Side-chain replacements in a minibinder against a Prevotella sigma-70 region 4 protein

The target is an RNA polymerase sigma-70 region 4 domain-containing protein from Prevotella, or possibly one domain of it: MDDLSKELQDFLISMGKDEKRFGERLTGYTRQIINMLYSTDAQILEEYYGLFGQEPHRLDDLAHRYKVSPEIMQQGIEACLRKIAVSPEWQQIKPLTKLKAIRIK

The starting design is a 76-residue minibinder: MSYSPEEVARAIAKAFEGGRLSLRELRRVIREIGRVDPAEALRVLRELRRSGFRKKRYLLFIEIMEFVYEVLEEEQ

A model of the two together, with the target as the first chain:
Amino acid sequence: MDDLSKELQDFLISMGKDEKRFGERLTGYTRQIINMLYSTDAQILEEYYGLFGQEPHRLDDLAHRYKVSPEIMQQGIEACLRKIAVSPEWQQIKPLTKLKAIRIK
Amino acid sequence: MSYSPEEVARAIAKAFEGGRLSLRELRRVIREIGRVDPAEALRVLRELRRSGFRKKRYLLFIEIMEFVYEVLEEEQ
Repeated sequence: MDDLSKELQDFLISMGKDEKRFGERLTGYTRQIINMLYSTDAQILEEYYGLFGQEPHRLDDLAHRYKVSPEIMQQGIEACLRKIAVSPEWQQIKPLTKLKAIRIK
Repeated sequence: MSYSPEEVARAIAKAFEGGRLSLRELRRVIREIGRVDPAEALRVLRELRRSGFRKKRYLLFIEIMEFVYEVLEEEQ
């Protein structure tokens, strides 16, 4: 997985663990960016990373539910991460995710 | 020759809706303005959004740029 996708993944993991750290505006724009994907792909990302008020789902459970192998599910998630990571919208907002990740005081 | 934020936004909107300006070029132009004066970039973006873009995807990009410059303005 490339560095841009890893960077995005780290952010999504962090948001799933503690969404409040990032505030309503950054969280809301993150949701909108993810929803630029086809709805099924967006749903899979939200489920896998536990975004927007849900618990993260295990890769194996997602693969079973969507009737693909774990390897195909992993490849699909990585493809979605790459698509978002190179998007103009994400590139524009990304610096805010790194500015003192605690600006949500 | 010096131009107002409204004149700059109008020129950008005309070029963009006419197909003469890509999203990448829009980003670059706004970044150059903001490099000199982030508040000016924000005023231009607000005027640009007021002009009423026809395509939803471009509106999201504009809103995100506004958010970024609002944060930069607060950090000053």

The site is largely helical. Binder helix 4 lays Leu60, Ile64 and Phe67 against a mostly hydrophobic target surface that includes Tyr29, Ile33 and Ile93, while helix 2 reaches the target's Pro88 and Gln92. All structures and binding effects here are computed from modelled interfaces, not measured. Each mutant is compared with the parent sequence, the best design so far.

Provided R27A and F61M are both present, the binder's hold on the target is predicted to tighten. Binder residue 27 gives up its hydrogen bond to the target's Gln92, while Met61 covers the target's Pro88, Glu89 and Gln92 as Phe61 did. The binder's Arg24 gains a hydrogen bond to the target's Val86 backbone and packs against Pro88, though helix 4 loses some contacts. Neither replacement can be credited alone, and both enter the parent sequence.

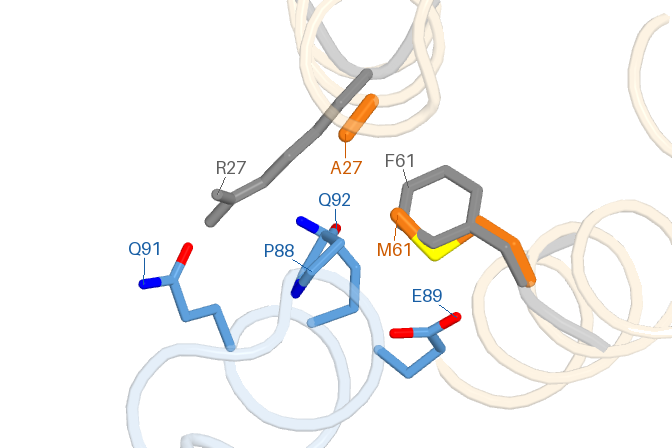
R27A and F61M by the target's Pro88, Glu89, Gln91 and Gln92, with old side chains gray, new ones orange and target residues blue. Here and below, any dashes link polar atoms that lie close in one sampled model; the description keeps to bonds found in a majority of the models.

Following R31A, the modelled complex is about equally stable. Arg31, on binder helix 2, only grazes the target's Gln92, so alanine probably has little to lose. The parent sequence stays unchanged.

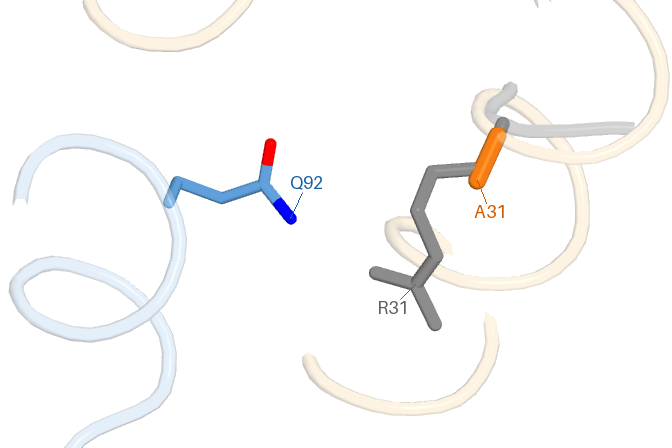
R31A beside the target's Gln92.

When introduced into this binder, R57L greatly impairs predicted binding. Arg57, on helix 4, packs against the target's Glu89 and forms a salt bridge with it. The shorter, uncharged leucine merely brushes Glu89 and Met36. The lost charge pair is the likely cost, and arginine stays.

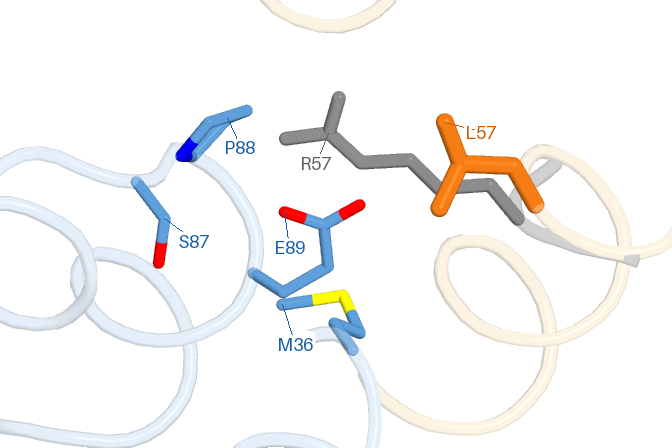
R57L near the target's Met36, Pro88 and Glu89.

The model suggests that I64H leaves affinity far lower than before. The binder's Ile64 sits among the target's Tyr29, Ile33, Glu89 and Ile93. The mutant has no reliable bound arrangement to inspect, but a polar ring plausibly fits this greasy patch poorly. Isoleucine is retained.

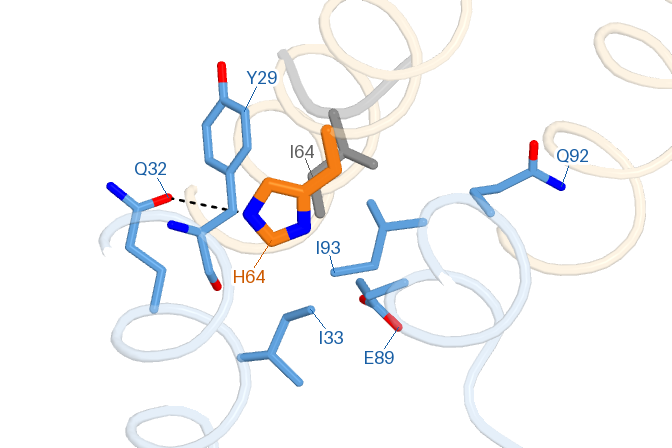
I64H among the target's Tyr29, Ile33, Glu89 and Ile93.

With L23E present, the binder's hold is expected to loosen. Glutamate on helix 2 still rests on the target's Pro88, as leucine did, but brings a negative charge close to the target's Glu89. Repulsion probably outweighs a new contact between the binder's Val71 and the target's Ile104, and Leu23 stays.

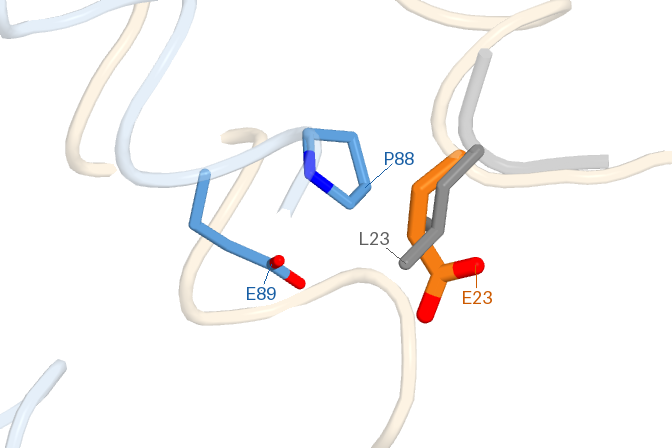
L23E by the target's Pro88 and Glu89.

Following I64R, the computed complex is much less stable. Again the model cannot place the binder with confidence. Arginine might seem a partner for the target's Glu89, but burying a long, charged side chain between Tyr29, Ile33 and Ile93 is likely too costly. The replacement is dropped.

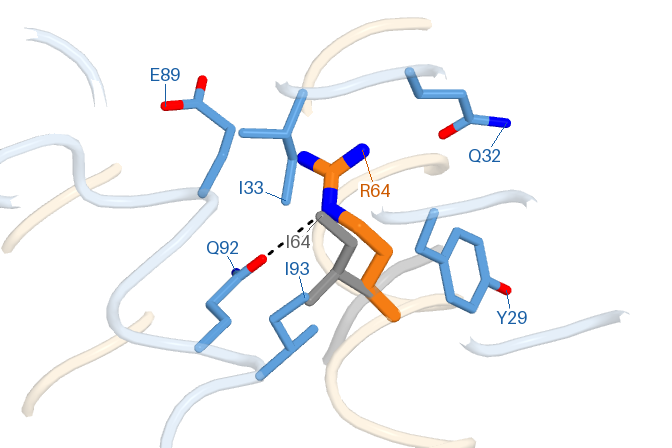
I64R among the target's Tyr29, Ile33, Glu89 and Ile93.

Introduced together, A27Y and M65K severely impair predicted binding. The binder's Tyr27 finds no lasting contact where alanine grazed the target's Gln92, and Lys65 lies against Gln92 as methionine did. The binder's Arg24 loses its grip on the target's Val86 and Pro88, which may explain the decline. The blame cannot be divided, and neither replacement is kept.

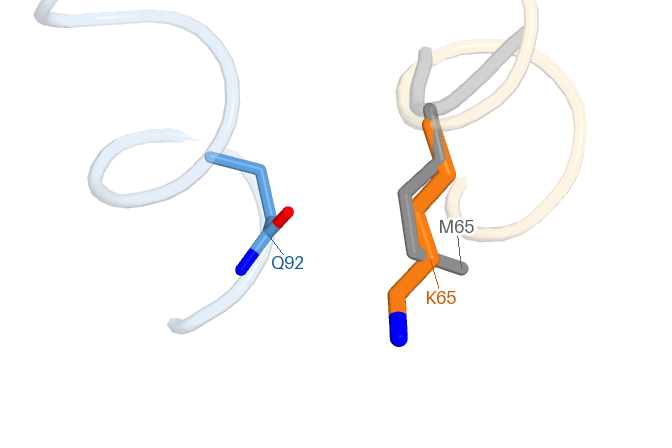
M65K beside the target's Gln92.

The model suggests that M61F with E63N leaves affinity far lower. On helix 4, the restored Phe61 meets the target's Pro88, Glu89 and Gln92, and Asn63 meets Tyr29, just as their predecessors did. The contacts do not explain the loss, and the pair is discarded.

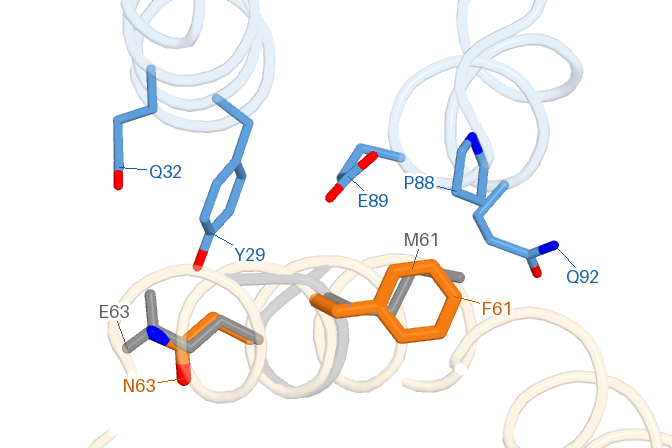
M61F and E63N by the target's Tyr29, Pro88, Glu89 and Gln92.

Provided I64L is present, the predicted hold stays about the same. Leucine touches the same target residues as isoleucine, and the binder's Glu63 gains a hydrogen bond to the target's Tyr29. Set beside histidine and arginine, this suggests that position 64 needs a medium-sized aliphatic side chain, with some freedom in its branching. The parent sequence keeps Ile64.

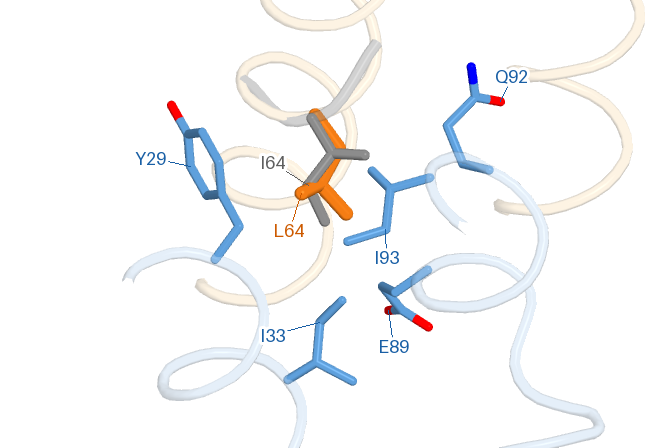
I64L among the target's Tyr29, Ile33, Glu89 and Ile93.

Following E74L, the modelled complex is more stable. Glu74, near the end of binder helix 4, only skims the target's Ile104, and leucine makes no persistent target contact. The contacts leave the gain unexplained, although leucine generally suits helices. E74L joins the parent sequence.

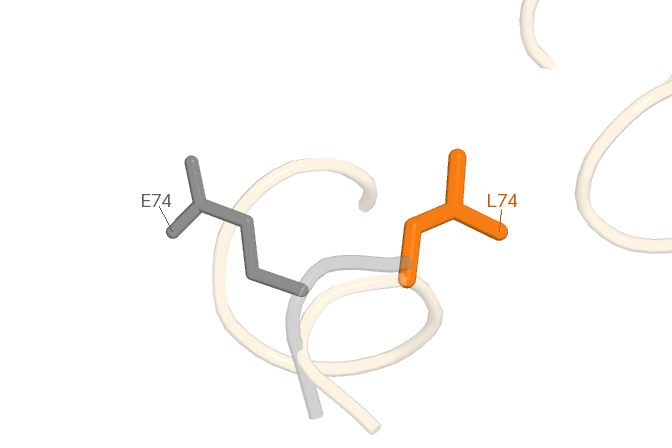
E74L, with the old binder laid onto the new pose and no target residue close enough to draw.

When introduced into this binder, F16L improves predicted binding. Neither side chain at this helix 1 position makes steady contact with the target. Elsewhere, the binder's Leu23 and Arg57 gain packing on the target's Pro88 and Glu89, respectively, while its Arg24 loses a hydrogen bond to Gln91 and its Ala27 loses packing on Gln92. The smaller side chain may let the binder's helices settle differently. F16L is carried forward.

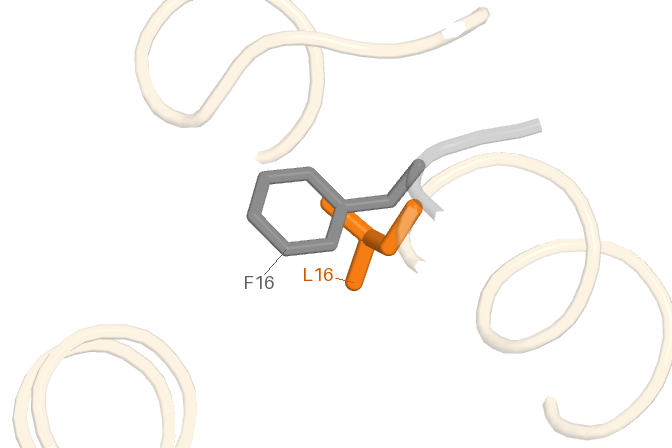
F16L, with no target residue close enough to draw.

The model suggests that E63S leaves affinity roughly where it was. Serine on helix 4 touches the target's Tyr29 as glutamate did, so neither length nor negative charge seems essential here. Glu63 remains.

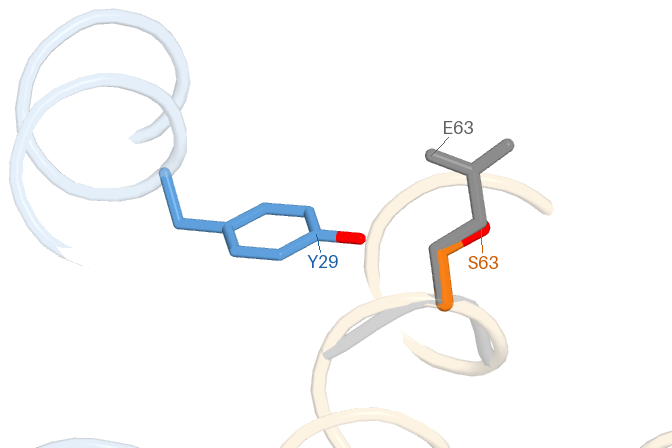
E63S beside the target's Tyr29.

With R31E present, the binder's hold is expected to remain much as it is. Both side chains only graze the target's Gln92. Tolerance of a charge reversal, as of alanine, suggests that binder position 31 lies at the fringe of the site. The parent sequence is unchanged.

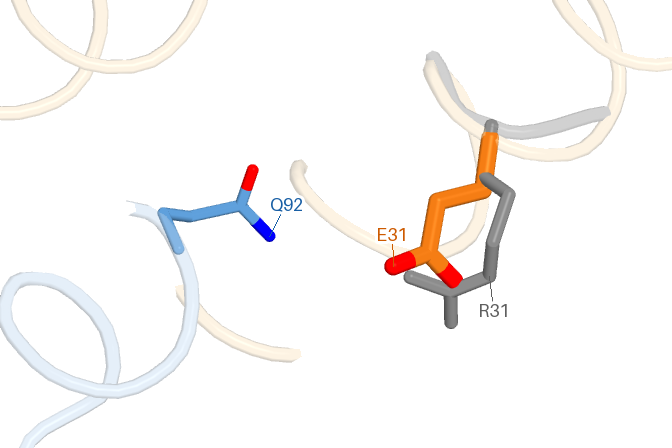
R31E beside the target's Gln92.

Following R24Q and V68E, the computed complex is far less stable. The binder's Gln24 loses the hydrogen bond to the target's Val86 backbone and scarcely reaches Pro88. Its Glu68 gains a hydrogen bond to the target's Gln92 but sets a charge against hydrophobic Leu96, where valine lay. Binder residues Arg57, Ile64 and Phe67 also shed some packing, although Ile64 now touches Gln92. Either replacement could be responsible, and both are dropped.

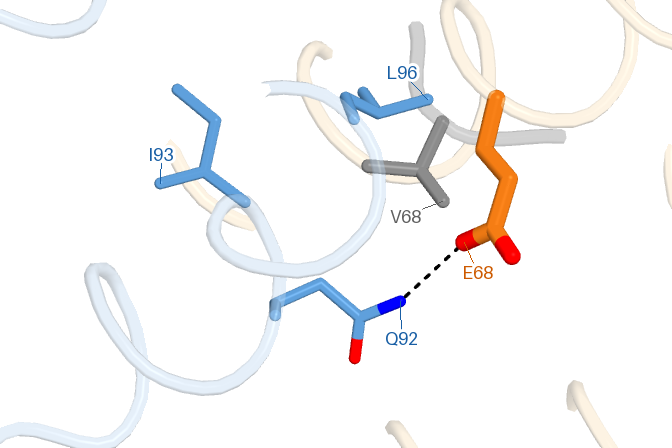
V68E by the target's Gln92, Ile93 and Leu96.

Introduced together, R31I and R57Y greatly impair predicted binding, and the model finds no trustworthy placement for the binder. Tyrosine cannot reproduce the salt bridge from the binder's Arg57 to the target's Glu89. The earlier single replacements make R57Y the likelier culprit, though this mutant does not isolate it. Neither is kept.

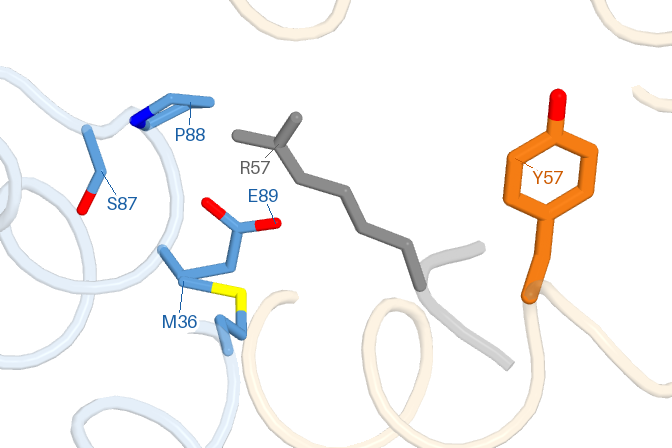
R57Y, laid onto the earlier design's pose, near the target's Met36, Pro88 and Glu89.

The model suggests that E63R leaves affinity about where it was. Arginine lies against the target's Tyr29 as glutamate and serine did, so binder position 63 appears to accept either charge. The parent sequence stands.

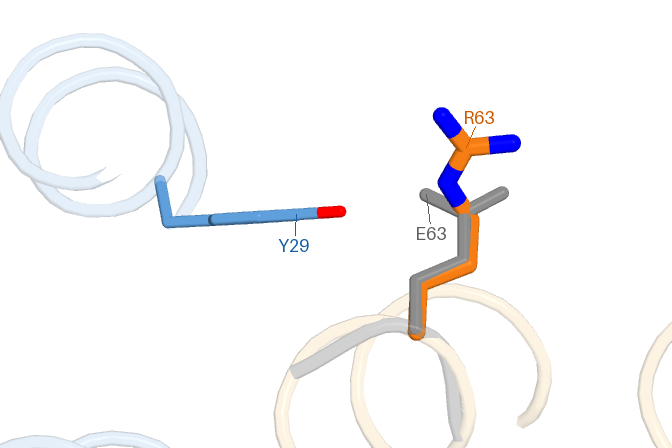
E63R beside the target's Tyr29.

The best design carries F16L, R27A, F61M and E74L. It has a confidently modelled interface and is predicted to bind far better than the starting design: MSYSPEEVARAIAKALEGGRLSLRELARVIREIGRVDPAEALRVLRELRRSGFRKKRYLLMIEIMEFVYEVLELEQ

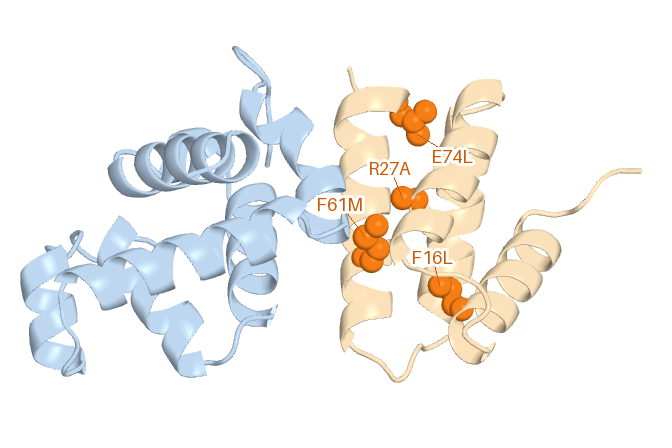
The whole final complex, with the target pale blue, the binder pale orange and side chains that differ from the start as orange spheres.

For this target, the predictions favor a hydrophobic face on binder helix 4, with isoleucine or leucine at position 64 against the target's Tyr29, Ile33 and Ile93. The binder's Leu60, Phe67, Val68, Val71 and Leu72 extend that face from the target's Met36 to Leu96 and Leu99, though none was varied alone. At the rim, the predictions favor the binder's Arg57 paired with the target's Glu89, and a nonpolar residue at 23 against Pro88. The binder's Arg24, bonded to the target's Val86 backbone, and Met61, over Pro88, also appear worth keeping, on evidence from paired replacements only. The salt bridge from binder Glu70 to target Arg25 is untested.

Binder positions 31 and 63 tolerate the single replacements tried, while leucine is favored at 16 and 74 without steady target contact. The predictions argue against histidine or arginine at 64, loss of the positive charge at 57, and a negative charge at 23 beside the target's Glu89.